The target was an HNH domain-containing protein from Bacteria; HNH domains are best known from nucleases. Its sequence, which may be only one domain of the protein, is given first, followed by that of the starting minibinder.

Target: MIKLNRPVCPHPDALARGNYKHPANKEALKAANSDKCMYCESKISQISFAEIEHFKPKDNDKFPHLEFVWENLGYSCQKCNNQKSNKFHNDTPYIDPYHDEPANYFYAAGTWLFVKNGCERADLSIRDIGLNRPELLEKRLEKITEIQKAITACYRTGNVSLRDFALAELRREAETKKEYSFFVKALISAHAV
Starting binder: QREEALEILRAFSVLMPPKIRKAVLDYLDNGGTGDFDFDFDFDDEEVREAGRFLRRLLKLMRQ

Folding the sequences together gives this model.
Amino acid sequence: MIKLNRPVCPHPDALARGNYKHPANKEALKAANSDKCMYCESKISQISFAEIEHFKPKDNDKFPHLEFVWENLGYSCQKCNNQKSNKFHNDTPYIDPYHDEPANYFYAAGTWLFVKNGCERADLSIRDIGLNRPELLEKRLEKITEIQKAITACYRTGNVSLRDFALAELRREAETKKEYSFFVKALISAHAV
Amino acid sequence: QREEALEILRAFSVLMPPKIRKAVLDYLDNGGTGDFDFDFDFDDEEVREAGRFLRRLLKLMRQ
């Protein structure tokens, strides 16, 4: 999970008409997230279908008045959306990447997402959304293994100019547009100057 | 320097977009010799970034 910026709603009239799935609004959320799930950072469009996520669920027993509110909508993968379902905790809300800084609540170590300082909101987010589910651990392991091989190749060169050039390029894999950038950033930072 | 650059290129190949990755792996499978001629003027930002890295790395291999 990384900090996100909600774009301006391109089609507010669709929301006013009770349509939260308008393609222009979905494309804006997708583009702002670089096609990544707002929770797990998995790239979505080439593998699966994306969900329009209600951060506060639209269920009539929860937050039906927020169903068409732009500030409650996000871009998620089907698995994070399905795991979260209609769950929500009013006194201990999940970490919202559009409002919270996730780096204040979580840290990455290897493939695992950990809670900072025993934060209950962060703990509930991991458990209820399934942010350490086996398939995510596998995908994160693939990415981290590739990054580690690249780090190793950089530091095994005896040529300082080649090393510094390659390390600078490798740091781009920690950019927010990249898949699992929260975990890649943690790995690269362990080797930082 | 050339052998070290080829090791770096192989390690980074899996981080590249599929179109570029295939061209890079084919180049490496041919021993990393000859010209690597790839058009980097795509609209995809990730393809352009990988292309800039490749161009600079290949320059370093020729030194």
């Amino acid at each position: 999970m990384i900090k996100l910026n909600r774009p301006v709603c391109p089609h507010p009239d669709a929301l006013a008409r009770g349509n939260y799935k308008h393609p222009a609004n979905k494309e804006a959320l997708k583009a702002a997230n670089s096609d990544k799930c707002m929770y797990c950072e998995s790239k979505i469009s080439q593998i699966s279908f994306a969900e329009i996520e209600h951060f506060k669920p639209k269920d009539n027993d929860k937050f039906p008045h927020l169903e068409f509110v732009w500030e409650n909508l996000g871009y998620s993968c089907q698995k994070c959306n399905n795991q979260k379902s209609n769950k929500f905790h009013n006194d201990t809300p999940y970490i919202d990447p559009y409002h919270d800084e996730p780096a204040n609540y979580f840290y990455a170590a290897g493939t695992w997402l950990f809670v900072k300082n025993g934060c209950e909101r962060a703990d509930l987010s991991i458990r209820d959304i399934g942010l350490n589910r086996p398939e995510l651990l596998e995908k994160r392991l693939e990415k981290i293994t590739e990054i580690q091989k690249a780090i190793t190749a950089c530091y095994r060169t005896g040529n300082v100019s080649l090393r510094d050039f390659a390390l600078a390029e490798l740091r781009r894999e920690a950019e927010t547009k990249k898949e699992y950038s929260f975990f890649v950033k943690a790995l690269i930072s362990a080797h930082a100057v | 320097q050339r052998e070290e650059a080829l090791e770096i290129l192989r390690a980074f190949s899996v981080l590249m977009p599929p179109k570029i990755r295939k061209a890079v792996l084919d180049y490496l499978d041919n021993g990393g010799t000859g010209d690597f001629d790839f058009d980097f003027d795509f609209d995809d930002e990730e393809v352009r970034e990988a292309g800039r890295f490749l161009r600079r790395l290949l320059k370093l291999m020729r030194q």

The binder met the target through two of its helices. On helix 1, binder residues Ile8 and Phe12 lay against a largely nonpolar patch formed by the target's Ala150, Ala153, Cys154, Leu162 and Ala166, while Gln1 and Glu4 reached the target loop at Thr157, Gly158 and Asn159. Leu15 sat at the other end of that helix, near the target's Glu146, Ile147 and Glu173. On helix 3, Phe53, Arg56, Leu57 and Leu60 surrounded the target's Phe165, and Glu45, Glu46 and Glu49 faced its basic residues Lys43, Arg172, Lys177 and Lys178. Structures and effects alike were computed with a structure prediction model, and no experiment has confirmed them. Each mutant below was compared with the reference, meaning the best design up to that point.

As for glutamate 4 to serine, leucine 15 to asparagine and leucine 57 to glutamate, made together, the mutant was predicted to end up binding far worse. In the reference, Glu4 hydrogen-bonded to the target's Thr157, Leu15 packed on Glu146, Ile147 and Glu173, and Leu57 packed on Phe165. The model could no longer place the mutant reliably. Trading two nonpolar side chains for polar ones probably weakened the packing, but the three effects cannot be separated. The starting design remained the reference.

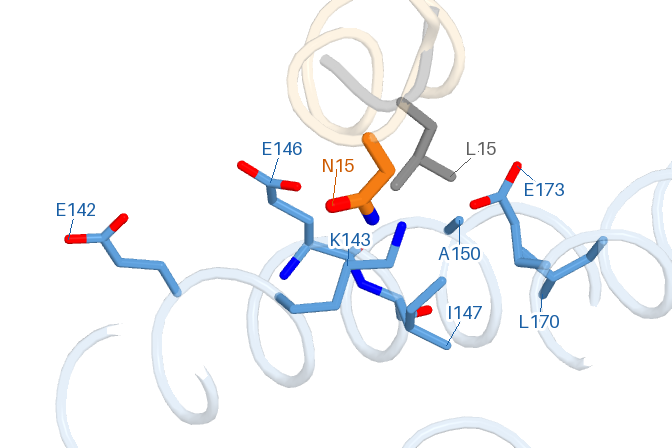
Leucine 15 to asparagine, laid onto the earlier design's pose, with the old side chain gray, the new one orange and target residues including Glu146, Ile147 and Glu173 blue. Only one of the repeated predictions is pictured each time, with dashes for its possible hydrogen bonds; only those that persist from model to model count as bonds in the text.

It seems that phenylalanine 12 to arginine, leucine 15 to tryptophan and phenylalanine 53 to tyrosine, when placed together in the reference, were strongly unfavorable to predicted binding. Phe12 had packed on the target's Ala150, Cys154, Ala166, Glu169 and Leu170, and Phe53 on Phe165 and Glu169; no dependable arrangement replaced these contacts. A charged arginine in place of Phe12 was a likely contributor, though the set does not isolate it. The reference was unchanged.

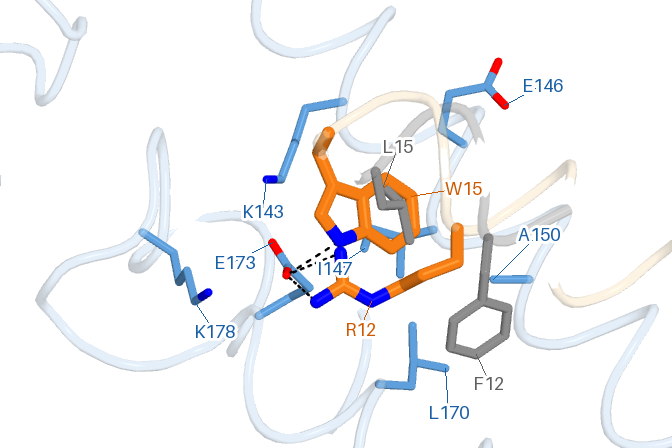
Phenylalanine 12 to arginine and leucine 15 to tryptophan, near the target's Ala150, Glu146 and Leu170.

The mutant carrying valine 14 to proline was predicted to be a stronger binder than the reference. Val14, on helix 1, had packed on the target's Glu146, and Pro14 did the same, so the contacts do not explain the gain. Pro14 was carried forward.

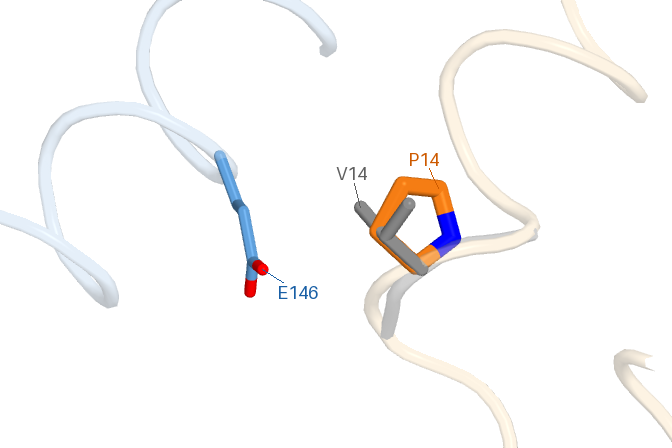
Valine 14 to proline, beside the target's Glu146.

As for leucine 60 to methionine, the binder was predicted to end up binding better. Leu60, on helix 3, had packed on the target's Phe165 alone; Met60 also reached Ser161 and Leu162. The long, flexible methionine probably covered more of this nonpolar surface. Met60 joined Pro14 in the reference.

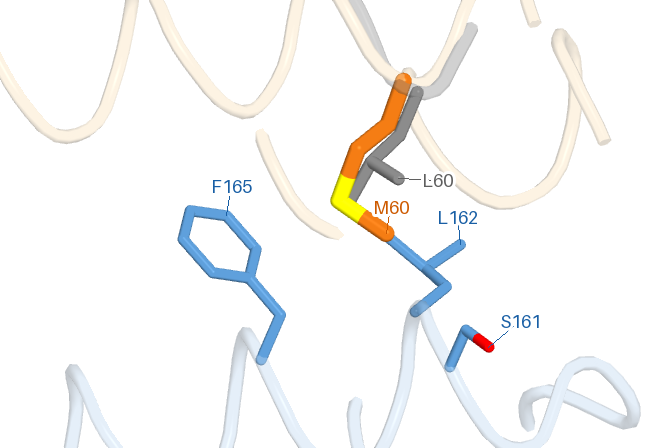
Leucine 60 to methionine, with the target's Ser161, Leu162 and Phe165.

It seems that arginine 56 to glutamate, when placed in the reference, was inconsequential for predicted binding. Both side chains packed on the target's Phe165 from helix 3. The reversal of charge apparently mattered little here, perhaps because the contact was with a neutral ring. Arg56 was kept.

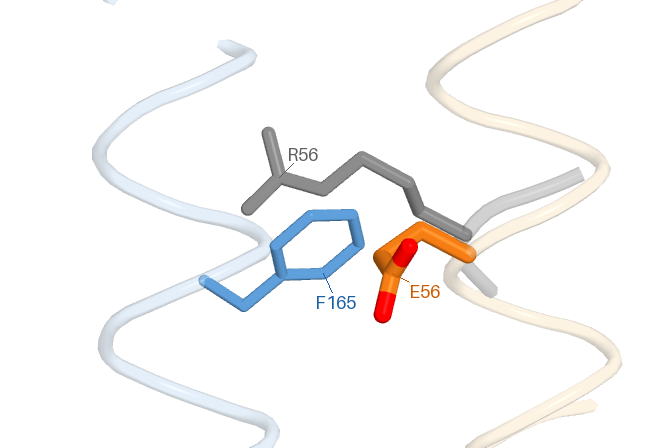
Arginine 56 to glutamate, against the target's Phe165.

The mutant carrying phenylalanine 12 to asparagine, glutamate 45 to glutamine and glutamate 46 to leucine was predicted to be a far weaker binder than the reference. Phe12 had filled the patch around the target's Ala150, Cys154 and Ala166, while Glu45 and Glu46 had paired with Lys177 and Lys43. None of this survived in a trustworthy pose. Small, polar asparagine was probably a poor substitute for a large aromatic ring, but the lost charges may also have contributed. The reference stood.

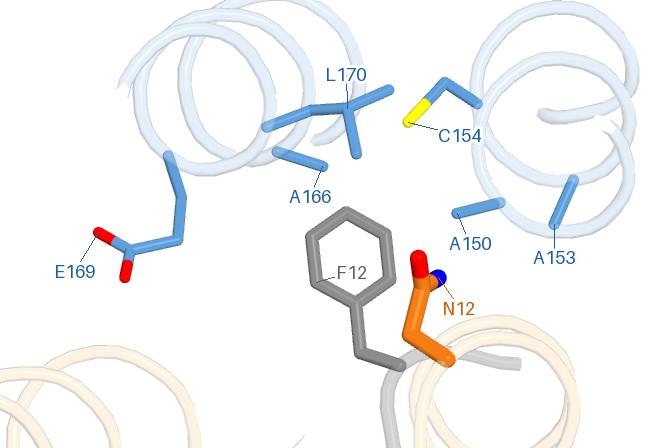
Phenylalanine 12 to asparagine, laid onto the earlier design's pose, near the target's Ala150, Cys154, Ala166 and Leu170.

As for glutamate 49 to glutamine, the binder was predicted to end up binding about as well as before. Glu49 had formed salt bridges with the target's Arg172, Lys177 and Lys178, whereas Gln49 made only marginal contacts. The salt bridges of Glu45 and Glu46 disappeared too. That these losses cost so little suggests that the charge pairs contributed modestly in this model. Glu49 was retained.

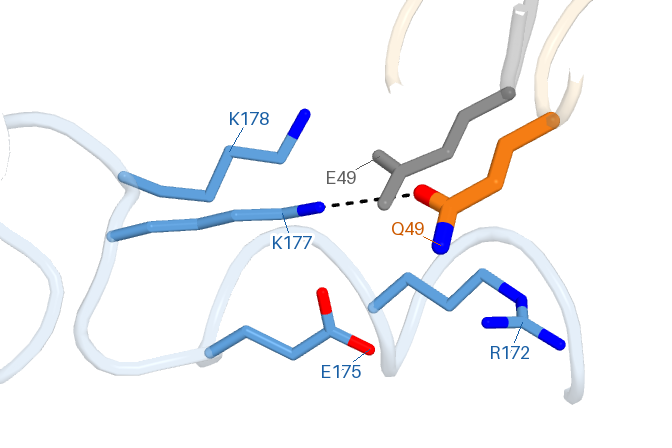
Glutamate 49 to glutamine, near the target's Arg172, Glu175, Lys177 and Lys178.

It seems that glutamate 45 to tyrosine, glutamate 46 to tyrosine and arginine 56 to tryptophan, when placed together in the reference, were strongly unfavorable to predicted binding. Yet the modelled contacts looked plentiful: Tyr45 hydrogen-bonded to the target's Arg172, Tyr46 hydrogen-bonded to Glu175 and packed on Lys177 and Lys178, and Trp56 packed on Ser161, Leu162 and Phe165. Glu49 lost its salt bridges with Lys177 and Lys178, but the contacts do not account for so large a drop. The reference was left as it was.

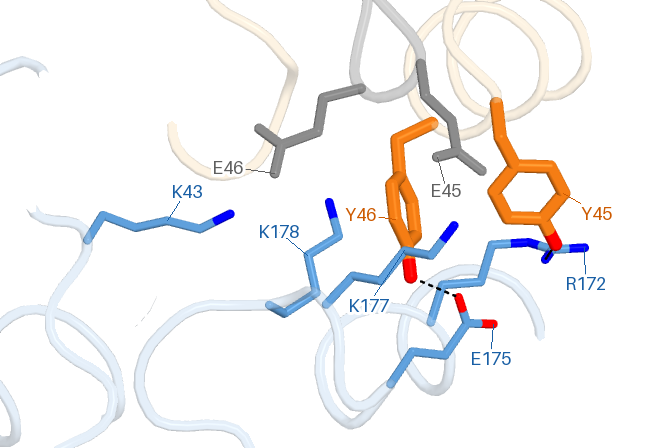
Glutamates 45 and 46 to tyrosine, with the target's Lys43, Arg172, Glu175, Lys177 and Lys178.

The mutant carrying leucine 57 to arginine was predicted to be a far weaker binder than the reference. Leu57 had packed on the target's Phe165 from helix 3, and with Arg57 the binding pose became unreliable. As this was a lone substitution, the loss belongs to position 57; a charged side chain was probably ill suited to this nonpolar contact. Leu57 stayed.

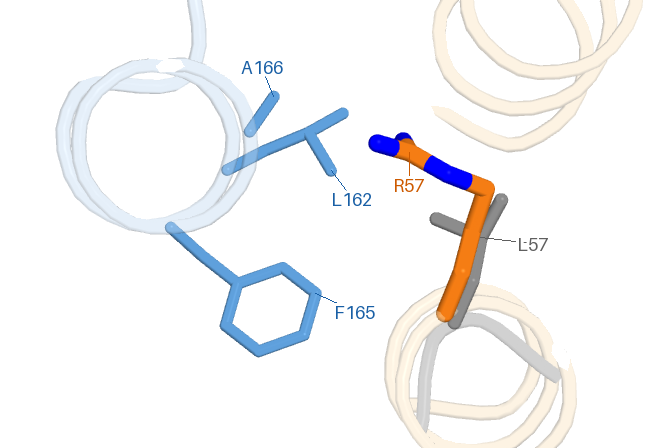
Leucine 57 to arginine, near the target's Leu162, Phe165 and Ala166.

As for glutamate 4 to aspartate and alanine 5 to valine, the double mutant was predicted to end up binding better. Asp4 kept the hydrogen bond to the target's Thr157 but not the one to the backbone of Gly158, and Val5 still packed on Leu162, as Ala5 had. Valine's larger nonpolar side chain may have helped, although the pair was not separated. Both substitutions entered the reference.

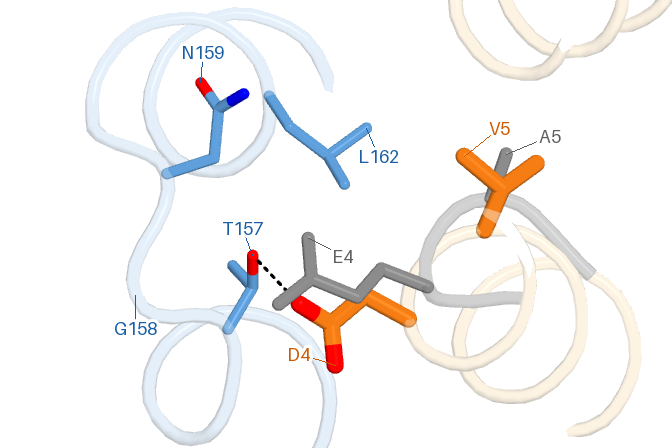
Glutamate 4 to aspartate and alanine 5 to valine, near the target's Thr157, Gly158, Asn159 and Leu162.

It seems that glutamate 49 to glutamine, glycine 51 to valine and arginine 56 to glutamate, when placed together in the reference, were favorable to predicted binding. Gln49 hydrogen-bonded to the target's Glu169 and packed on Arg172, replacing Glu49's salt bridges with Arg172 and Lys177. Glu56 packed on Phe165 as Arg56 had, and Glu46 gained a salt bridge with Lys177. Neither Gly51 nor Val51 touched the target steadily. The substitutions at 49 and 56 had each been neutral alone in an earlier reference, so the gain may lie in Val51 or in the combination. All three were carried forward.

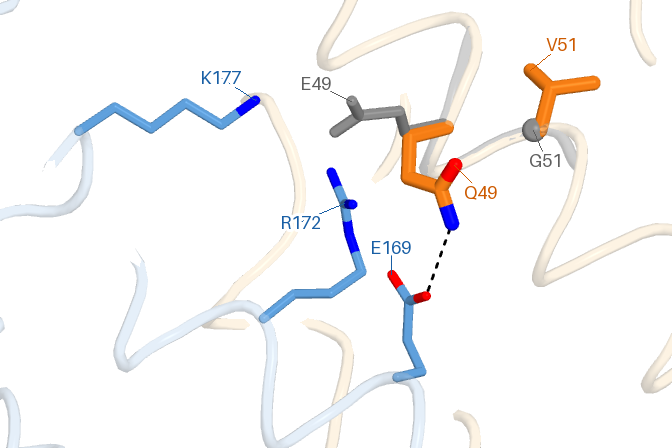
Glutamate 49 to glutamine and glycine 51 to valine, with the target's Glu169, Arg172 and Lys177.

The mutant carrying leucine 15 to phenylalanine was predicted to be no different from the reference in binding. Leu15 had packed on the target's Ile147 and Glu173; Phe15 added Glu146, Ala150 and Leu170. Nearby, Glu7 gained a salt bridge with Arg156. The wider contact brought no predicted benefit, for reasons the contacts do not show. Leu15 was kept.

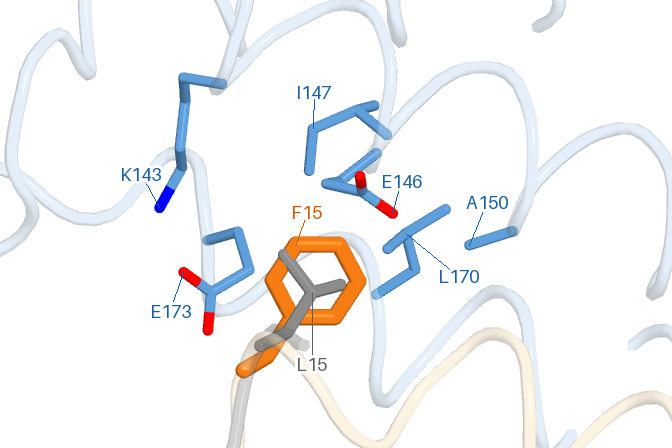
Leucine 15 to phenylalanine, among the target's Glu146, Ile147, Ala150, Leu170 and Glu173.

As for glutamate 56 to tyrosine, the binder was predicted to end up binding worse. Tyr56 still packed on the target's Phe165, but the neighboring Leu57 and Met60 lost their packing on that same residue. The bulky ring may have crowded them out. Glu56 remained in the reference.

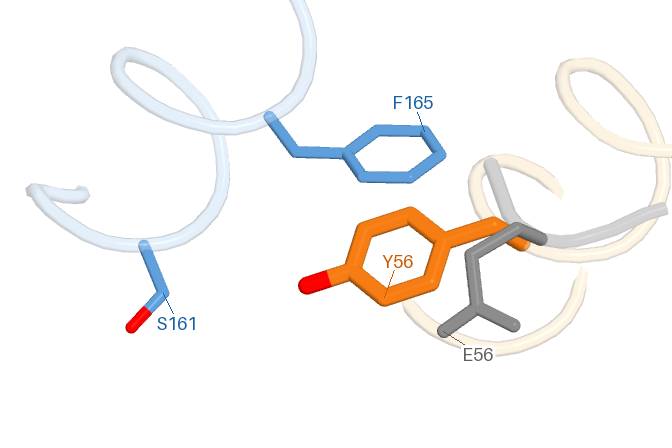
Glutamate 56 to tyrosine, near the target's Ser161 and Phe165.

It seems that methionine 60 to phenylalanine, when placed in the reference, was inconsequential for predicted binding. Met60 had packed on the target's Leu162 and Phe165, and Phe60 covered both as well as Ser161. Either large nonpolar side chain apparently suited this spot. Met60 was retained.

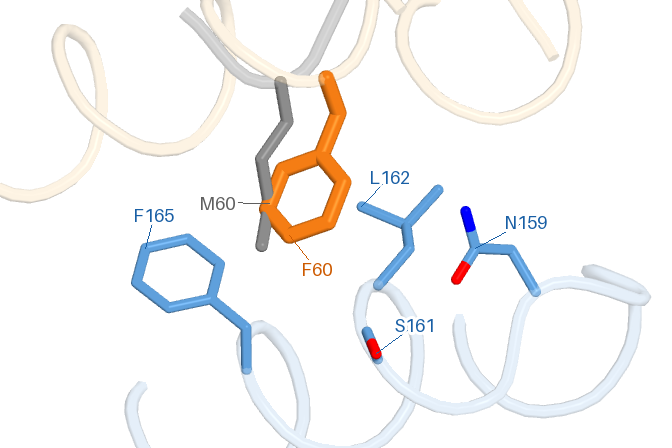
Methionine 60 to phenylalanine, with the target's Ser161, Leu162 and Phe165.

The mutant carrying leucine 15 to phenylalanine and glutamine 49 to asparagine was predicted to be no different from the reference in binding. Phe15 again spread over the target's Ile147, Ala150 and Leu170. The shorter Asn49 still packed on Arg172 but lost the hydrogen bond to Glu169, a loss that seemed to carry little weight. Neither substitution was adopted.

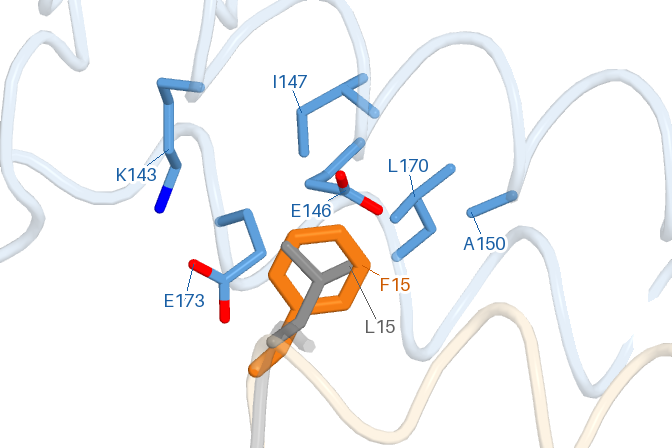
Leucine 15 to phenylalanine in the mutant that also carried asparagine 49, near the target's Ile147, Ala150 and Leu170.

As for leucine 15 to phenylalanine with aspartate 26 to glutamate, the binder was predicted to end up binding about as well as before. Phe15 made the same broader contacts. Residue 26, on helix 2, had no steady contact with the target in either form, and its acidic charge was preserved. The reference did not change.

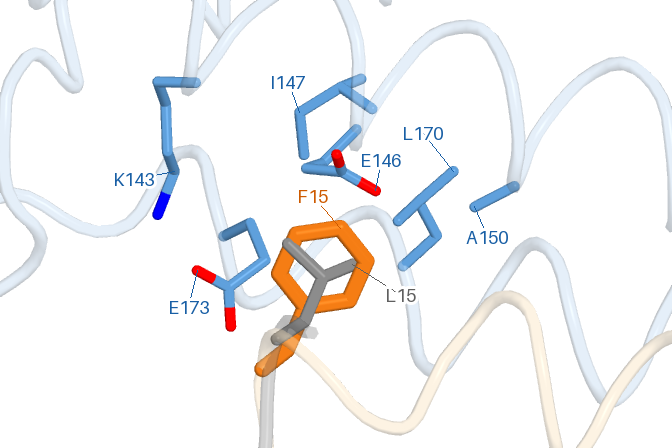
Leucine 15 to phenylalanine in the mutant that also carried glutamate 26, near the target's Glu146, Ala150 and Glu173.

It seems that phenylalanine 12 to proline, when placed in the reference, was strongly unfavorable to predicted binding. Phe12's packing on the target's Ala150, Cys154, Ala166, Glu169 and Leu170 gave way to an uncertain pose. Proline probably could not replace the large aromatic side chain, and here no other substitution shared the blame. Phe12 was kept.

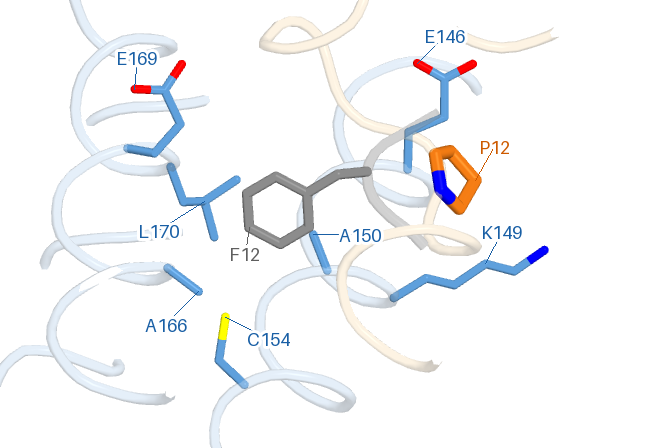
Phenylalanine 12 to proline, laid onto the earlier design's pose, near the target's Ala150, Cys154, Ala166 and Leu170.

The mutant carrying glutamine 1 to leucine and leucine 15 to phenylalanine was predicted to be no different from the reference in binding. Gln1 had hydrogen-bonded to the target's Asn159, while Leu1 merely packed on it; Phe15 widened its contacts as before. Losing that hydrogen bond brought no visible penalty in this pairing. Gln1 and Leu15 both stayed.

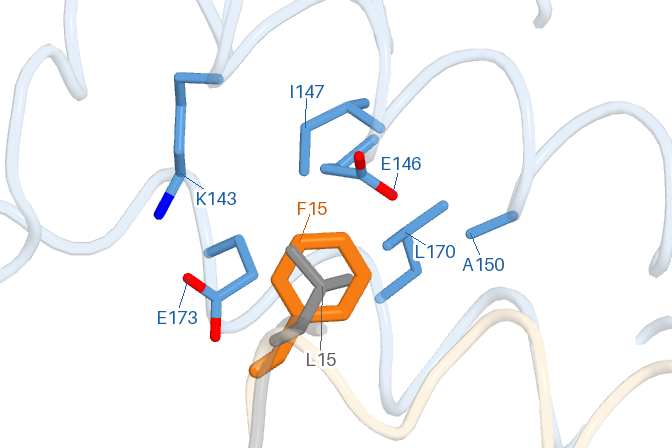
Leucine 15 to phenylalanine in the mutant that also carried leucine 1, near the target's Glu146, Ile147 and Leu170.

The best design overall was therefore the one that combined Asp4, Val5, Pro14, Gln49, Val51, Glu56 and Met60. It was predicted to bind far better than the starting design.

Best binder: QREDVLEILRAFSPLMPPKIRKAVLDYLDNGGTGDFDFDFDFDDEEVRQAVRFLRELLKMMRQ

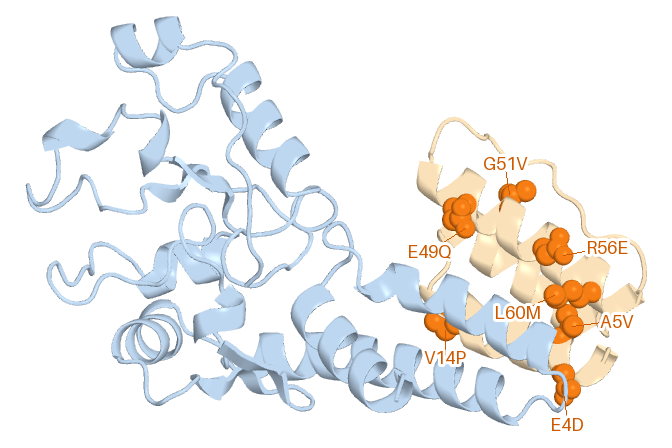
The whole complex, with the target pale blue, the binder pale orange and the side chains that differ from the starting design shown as orange spheres.

The predictions favor a binder that presents a nonpolar core to this target. Position 12 carried much of the interface: it wants the large aromatic phenylalanine against the target's Ala150, Cys154, Ala166 and Leu170, and proline alone was enough to undo the predicted binding. Position 57 wants leucine on Phe165, and arginine there was just as damaging. Position 60 favors methionine over leucine, with phenylalanine an equal alternative. Position 15 accepts leucine or phenylalanine; asparagine and tryptophan appeared only in failing combinations, as did tyrosine at 53, so their own effects remain open.

Around this core, the predictions were more forgiving. Position 56 tolerates arginine or glutamate beside Phe165, but tyrosine is best avoided. Position 49 can be glutamate or glutamine, and asparagine did no harm alongside Phe15. Proline at 14 was favored without a visible reason, while aspartate 4 and valine 5 were favored only as a pair. The acidic residues at 45 and 46 face basic target residues and are reasonable to keep, although their replacements were never tested apart from other changes. Above all, the predictions advise against placing charged or small polar side chains where the binder meets the target's nonpolar patch, and against assuming that more contacts mean tighter binding.